# Tuning a helical minibinder against a ThiS family protein

The target is a ThiS family protein from Syntrophorhabdaceae, possibly one domain of it, and the binder is a 73-residue minibinder.

Target sequence: MKIKIKTTIAIQGMPSEVALEAGTLRDLLDMLLRGSYFAKEVIDRRTGELVLDGLFQVHLNDLPYLQLPDGMETKLRDGDVVTLSPILIGGG

Starting design: QHLSYEEKRRILTFTFKFLRQQKMEEVGGPLSKSQLRNVLNEAMRSFRLNHGIDLSDKEFPFPYFEEVYKEIQ

Here is the predicted structure of the unmutated complex.
């Protein structure tokens, strides 16, 4: 399946589209963020888990992920749109 | 709301890395020491506006952010 990636501010190295086999929002975010230049800040070094609080807002098809019934465990579908929004003031 | 030192460090460092990357793209190359200091000042301003907390140079000294810059080059 193909997932579209939107960002509210350009993020260096972020693709606009990802081909993914069956997976969740968490699986997608993990793939996108672990190789980034800010990976140390978004990954808890003790647990290996994503920690996005204070760093990113995340929307799936314009809905905040915390409003999804399954949250980050929501299964993605072909053509889903995931929006990553860095939490910054005046960033552009 | 109270943030731990580790939470402050993570958010500030993320913000610094993001703004530093944007500034490097704007100038088309590496940043001077004074440009890095300005990036840190912008990151601290962003933190204050989002969280209502003034961060100090004592907690987050500029040499730490010089090391962060070297790591991601």

The starting design lays its first helix across the target. Binder Phe14 nestles among the target's Phe38, Glu41, Leu55, Phe56 and Pro86, while binder Phe18 meets the target's Ile9, Ile11, Pro86 and Leu88. The binder's Arg10, Thr13 and Lys17 gather around target Glu41, with Lys17 forming a salt bridge. From the second helix, Ser46, Leu49 and Asn50 reach target Ile89, and from the third, Glu71 pairs with target Lys40.

Every structure and outcome here is a computer prediction, untested by experiment. Each mutant is built on the current lead, the best design so far, and compared with it. Mutations always refer to binder positions.

## 1. R10H+L49E

In silico, this mutant's affinity declines relative to the starting design. His10 keeps the contacts Arg10 had with target Glu41 and Leu55, but Glu49 only grazes target Ile89, where leucine rested against it. Binder Lys17 also loses its hydrogen bond to the backbone of target Tyr37, and binder Glu71 its salt bridge. A charge beside greasy Ile89 is a plausible cost, though the mutations aren't tested separately.

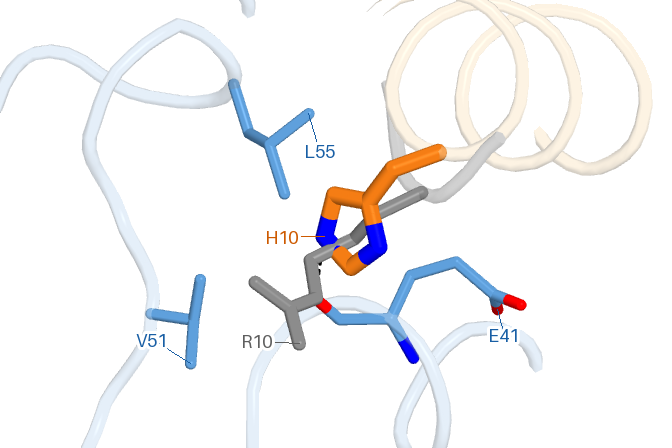
R10H near target Glu41, Val51 and Leu55, with the old side chain gray, the new one orange and target residues blue. Here and below, any dashes link polar atoms that lie close in one sampled model; only those that persist from model to model count as bonds in the text.

## 2. E25Q

Evaluated for its predicted effect on binding, E25Q comes out neutral. Glu25, on the first helix, only brushes target Gln12, and Gln25 makes no lasting contact. Binder Gln21 gains a hydrogen bond to Gln12, to no evident benefit.

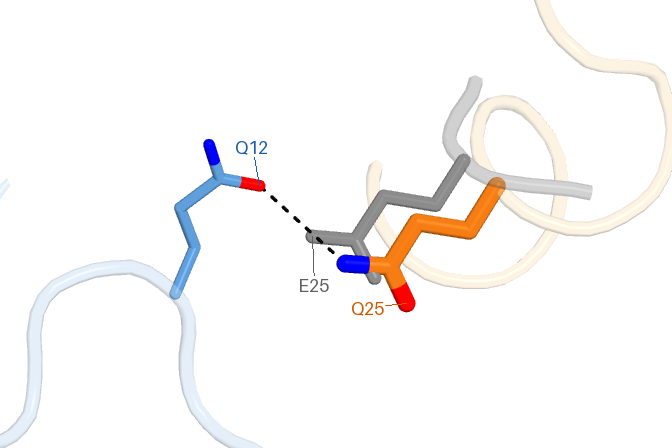
E25Q beside target Gln12.

## 3. Q21H

Under Q21H, predicted affinity holds steady. Histidine lies against target Gln12 and Tyr37 as glutamine did, and adds a hydrogen bond to Gln12. Either polar side chain seems to suit this spot.

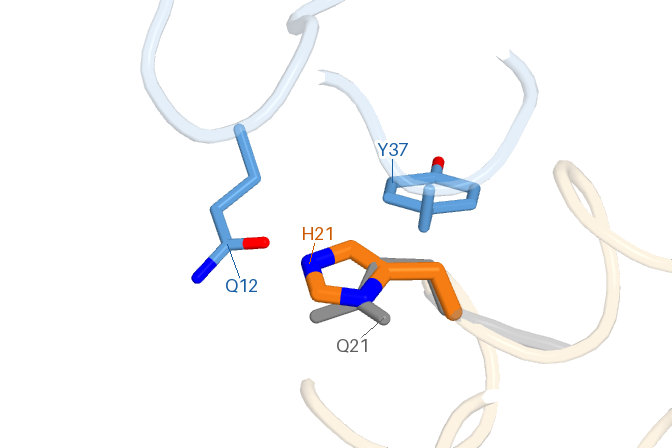
Q21H with target Gln12 and Tyr37.

## 4. F14I+E25P

For the F14I+E25P mutant, modelled affinity falls sharply, and no reliable bound arrangement emerges. Isoleucine probably cannot fill the hydrophobic pocket that the Phe14 ring occupies, while proline may disrupt the first helix. Either could be responsible.

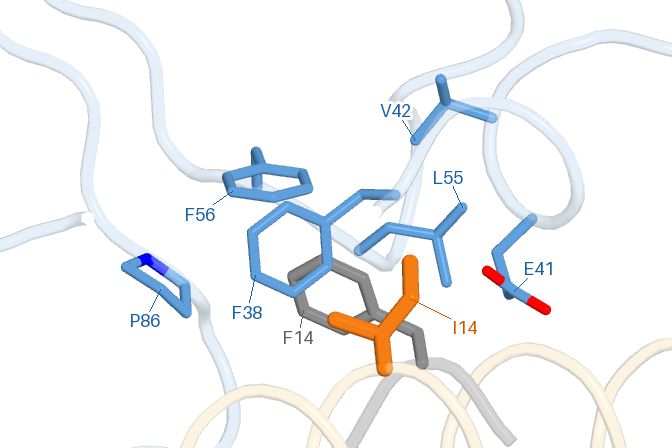
F14I among target Phe38, Leu55, Phe56 and Pro86.

## 5. F18D+E25V

Computed affinity for F18D+E25V drops far below the current lead's, leaving no trustworthy complex to inspect. Aspartate would put a charge where Phe18 touches the target's nonpolar Ile9, Ile11, Pro86 and Leu88. That seems a likelier cause than valine at the peripheral position 25.

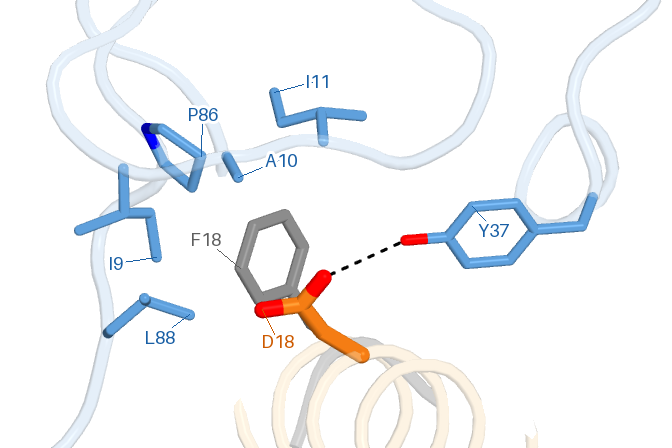
F18D near target Ile9, Ile11, Pro86 and Leu88.

## 6. I11E+F14L

The predicted effect of I11E+F14L on binding is strongly unfavorable, and the binder's placement becomes uncertain. Binder Ile11 had covered target Gly54 and Leu55, which offer glutamate no positive partner. Leu14 stays hydrophobic but gives up the broad aromatic face, so both mutations may weaken the same patch.

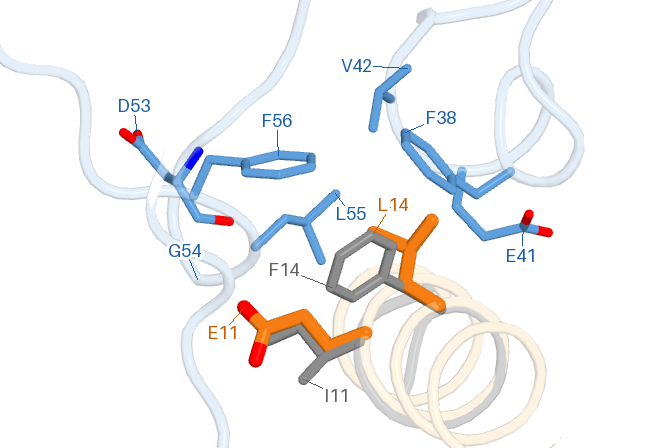
I11E+F14L laid onto the earlier design's pose, near target Phe38, Gly54, Leu55 and Phe56.

## 7. F14D+N50P

Under F14D+N50P, predicted affinity goes down steeply, with no convincing binding mode. Burying aspartate in the Phe14 pocket would be costly, since the charge must shed its water. Proline may also distort the second helix where Asn50 met target Ile89.

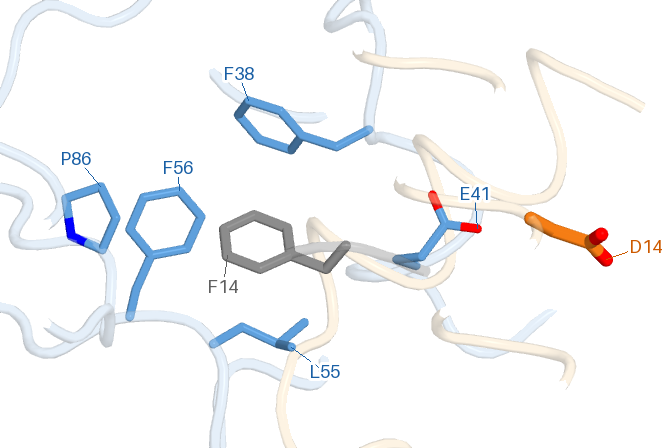
F14D laid onto the earlier design's pose, among target Phe38, Glu41, Leu55, Phe56 and Pro86.

## 8. Q1H+M44R

For the Q1H+M44R mutant, predicted affinity improves. Position 1 is at the binder's tip and position 44 is in its second helix, and neither holds a steady contact with the target before or after. The interface doesn't explain the gain. Both mutations carry forward in the new lead.

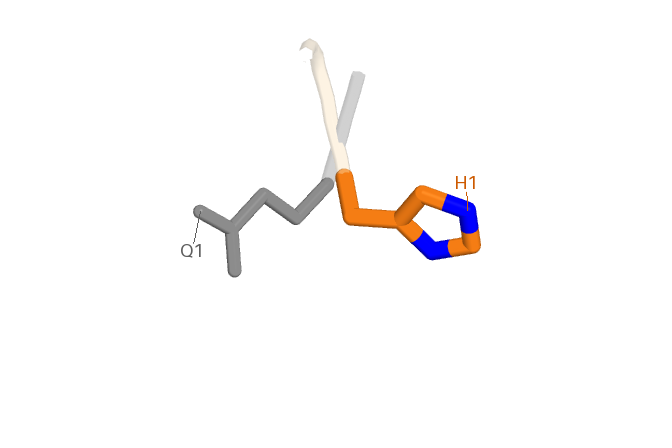
Q1H, with no target residue close enough to draw.

## 9. Q22M+S46W

In silico, this mutant's affinity slips below the current lead's. Met22 loses glutamine's faint touch on target Ile9 and Leu88. Trp46 spreads over target Leu88, Ile89 and Gly90, but forfeits serine's hydrogen bond to the Ile89 backbone. Binder Arg10 also loses its backbone hydrogen bond, and binder Ile11 leaves target Leu55, suggesting that the added bulk may shift the first helix.

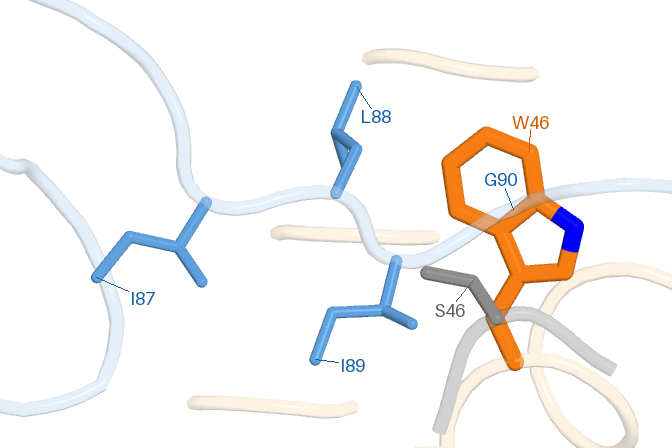
S46W alongside target Leu88, Ile89 and Gly90.

## 10. Q22T

The computed verdict on Q22T is neutral. Threonine gives up the same faint contacts with target Ile9 and Leu88, so Gln22 probably contributes little. That points toward Trp46 as the trouble in the previous mutant, without proving it.

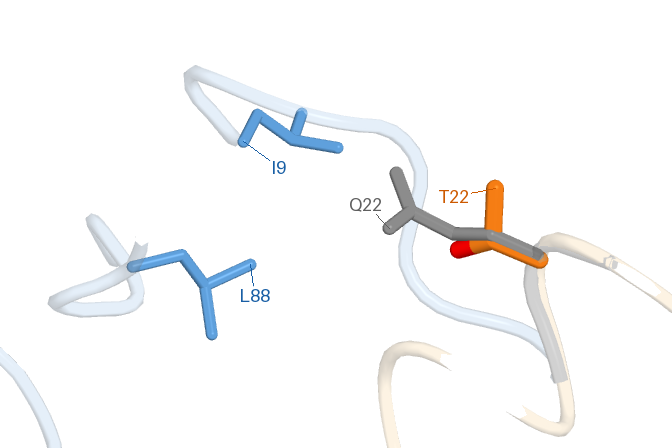
Q22T near target Ile9 and Leu88.

## 11. F18I

Under F18I, predicted affinity goes up. Phenylalanine touched target Ile9, Ile11, Pro86 and Leu88, whereas isoleucine settles against target Phe38. Elsewhere, binder Glu6 gains a salt bridge to target Arg45. A more compact hydrophobic side chain may let the helix seat better, even while touching less of the target. F18I joins the current lead.

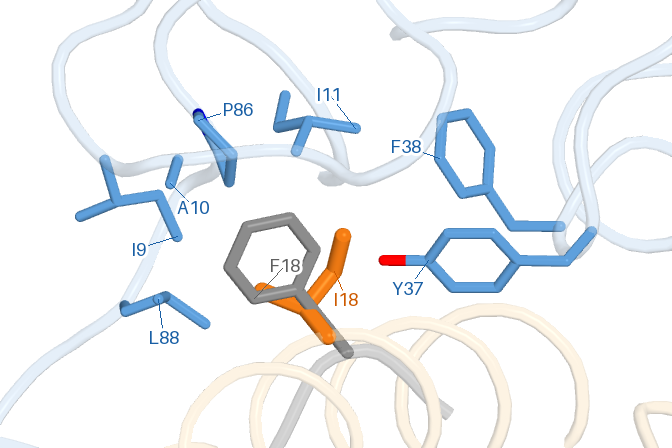
F18I amid target Ile9, Ile11, Phe38, Pro86 and Leu88.

## 12. R10W+F14L

For the R10W+F14L mutant, modelled affinity declines heavily, and no dependable pose is found. Tryptophan brings a bulky neutral ring where Arg10 lay along target Glu41 and Leu55, and leucine again replaces the pocket-filling Phe14. Every mutant lacking Phe14 has fared this way, although each carries a second mutation.

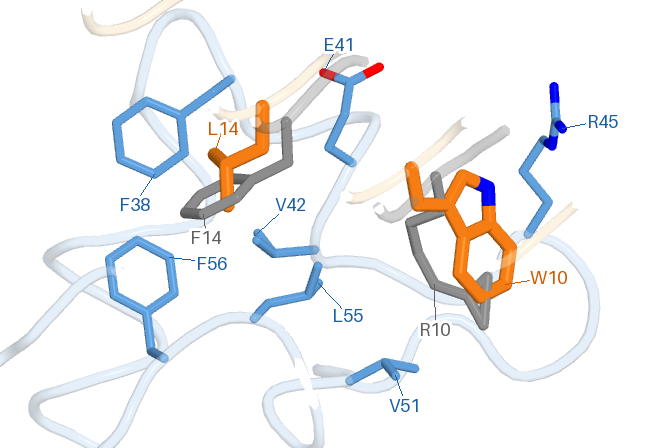
R10W+F14L near target Phe38, Glu41, Val42, Leu55 and Phe56.

## 13. R45K

In silico, R45K is on par with the current lead. The binder's Arg45, in the second helix, just skims target Gly90, and lysine has no steady contact. The salt bridge between binder Glu6 and the target's own Arg45 disappears too, so it probably wasn't the main source of the F18I gain.

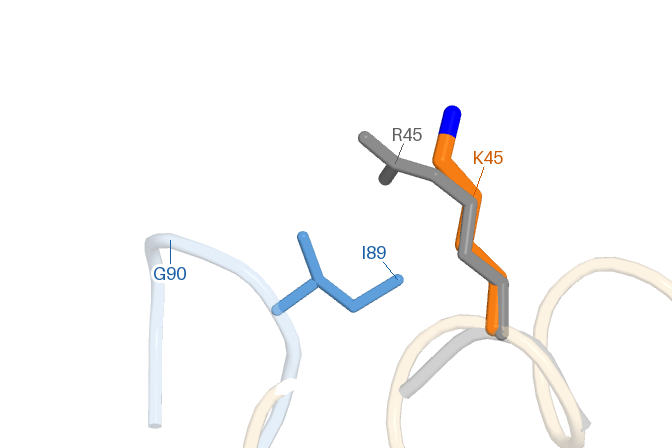
R45K near target Ile89 and Gly90.

## 14. I18Y+L49A

The predicted effect of I18Y+L49A is highly unfavorable. Tyr18 trades isoleucine's contact with target Phe38 for target Ile9, Ala10, Ile11 and Leu88, and hydrogen-bonds to the Ala10 backbone. Ala49 no longer reaches target Ile89, and binder Phe14 loses touch with target Val42. The large ring may unseat the helix, but the missing leucine could matter as well.

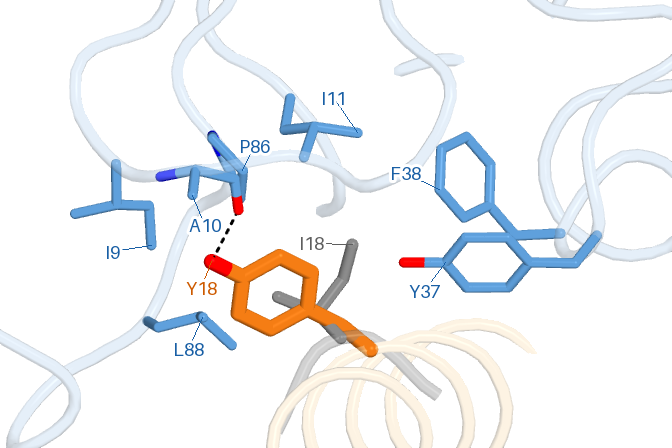
I18Y amid target Ile9, Ala10, Ile11, Phe38 and Leu88.

## 15. R20G+E25Q

Under R20G+E25Q, computed affinity rises. Gly20 drops arginine's marginal contact with target Tyr37, and Gln25 now rests against target Gln12. The interface rearranges: binder Ile18 reaches Tyr37, binder Ile11 meets target Leu88, and binder Thr15 meets target Ile89. Binder Ser46 switches its backbone hydrogen bond from Ile89 to Leu88, while binder Arg10 leaves target Leu55.

E25Q alone was neutral in an earlier design, so the gain may come from removing arginine or from the combination. Both mutations carry forward.

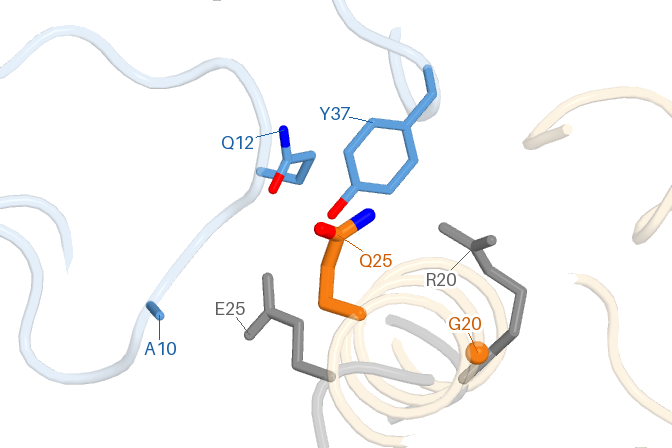
R20G+E25Q near target Ala10, Gln12 and Tyr37.

## 16. I11L+T15Y

For the I11L+T15Y mutant, predicted affinity declines. Leu11 keeps target Leu55 but exchanges Leu88 for Gly54, while Tyr15 contacts Leu88 instead of Ile89. Binder Ser46 loses its hydrogen bond to Leu88, and binder Ile18 comes away from target Pro86. The original branched pair seems to fit this end of the target better.

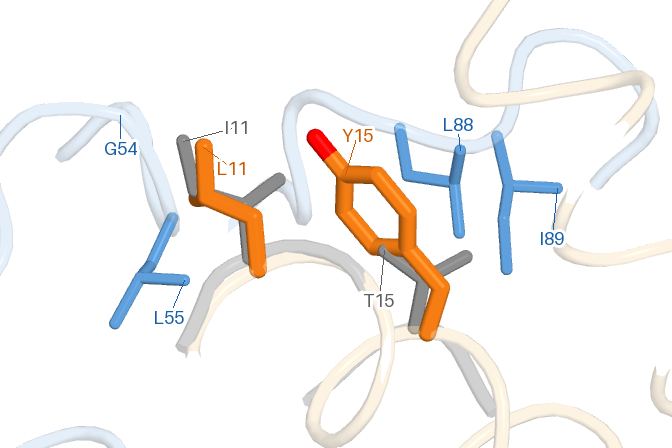
I11L+T15Y with target Gly54, Leu55, Leu88 and Ile89.

## 17. E71Q

Modelled affinity for E71Q matches the current lead's. Glu71 forms a salt bridge with target Lys40 but also sits near the like-charged target Glu41. Glutamine, which only brushes target Tyr37 and Lys40, removes both attraction and repulsion, and the two may roughly cancel.

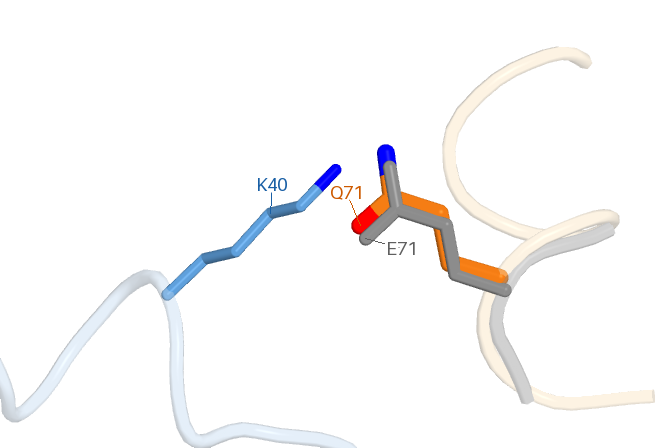
E71Q beside target Lys40.

## 18. K17R+E71P

The computed call on K17R+E71P is strongly unfavorable. Arg17 keeps the salt bridge to target Glu41 and still lies along target Tyr37 and Phe38, but lacks lysine's hydrogen bond to the Tyr37 backbone. Pro71 has no steady target contact. Since glutamine was tolerated there, the lost Lys40 bridge is an unlikely explanation; the missing hydrogen bond or proline's strain on the third helix is more plausible.

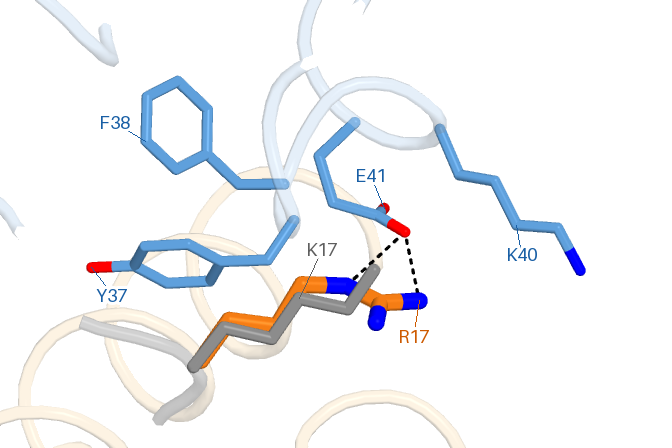
K17R with target Tyr37, Phe38, Lys40 and Glu41.

## 19. K17Y+Q25L

Under K17Y+Q25L, predicted affinity goes down a long way. Tyr17 still touches target Tyr37 and Phe38, but loses both the backbone hydrogen bond and the salt bridge to target Glu41. Leu25 leaves target Gln12 and only grazes target Ala10, and binder Phe14 loses contact with target Glu41 and Val42. Binder Arg9 picks up a bridge to Glu41, apparently without making up the loss.

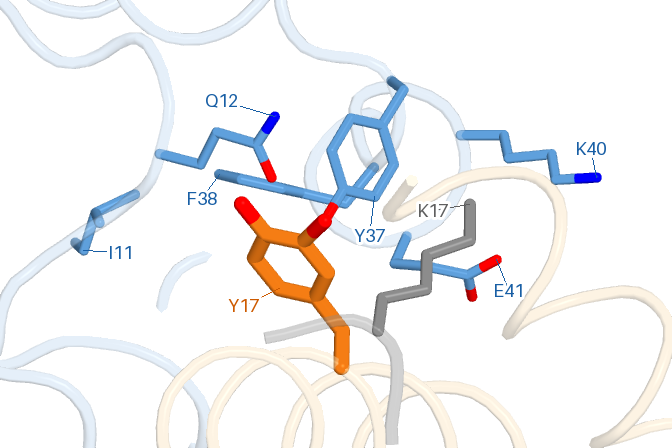
K17Y near target Tyr37, Phe38, Lys40 and Glu41.

## The final design

The best design is mutant 15, carrying Q1H+F18I+R20G+E25Q+M44R. It is predicted to bind far better than the starting design, with a confidently modelled interface.

Final sequence: HHLSYEEKRRILTFTFKILGQQKMQEVGGPLSKSQLRNVLNEARRSFRLNHGIDLSDKEFPFPYFEEVYKEIQ

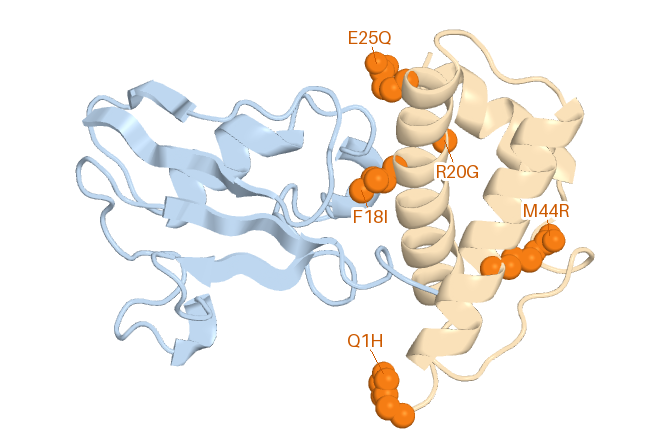
The final complex, with the target pale blue, the binder pale orange and side chains that differ from the start as orange spheres.

## What this target wants

The predictions favor a first helix with a hydrophobic center. Phe14 fills the pocket lined by target Phe38, Val42, Leu55, Phe56 and Pro86. Beside it, compact Ile18 meets target Tyr37, Phe38, Pro86 and Ile89, and its gain over phenylalanine is the only one traced to a single mutation.

At the pocket's edge, they favor Lys17, which both pairs with target Glu41 and hydrogen-bonds to the Tyr37 backbone, with binder Arg10 and Thr13 also attending Glu41. Target Leu88 and Ile89 appear to suit nonpolar or modestly sized partners: binder Ile11, Thr15 and Leu19, plus Ser46, Phe47 and Asn50 from the second helix, with Ser46 supplying a backbone hydrogen bond.

Binder positions 21, 22, 45 and 71 tolerate the polar swaps tried singly, and the final design pairs Gly20 with Gln25 near target Tyr37 and Gln12. The predictions disfavor replacing Phe14 or Lys17, putting acidic residues against hydrophobic patches, adding bulky rings at 15, 18 or 46, and placing proline in helices. Those warnings all come from double mutants, so the blame on any one mutation remains an inference.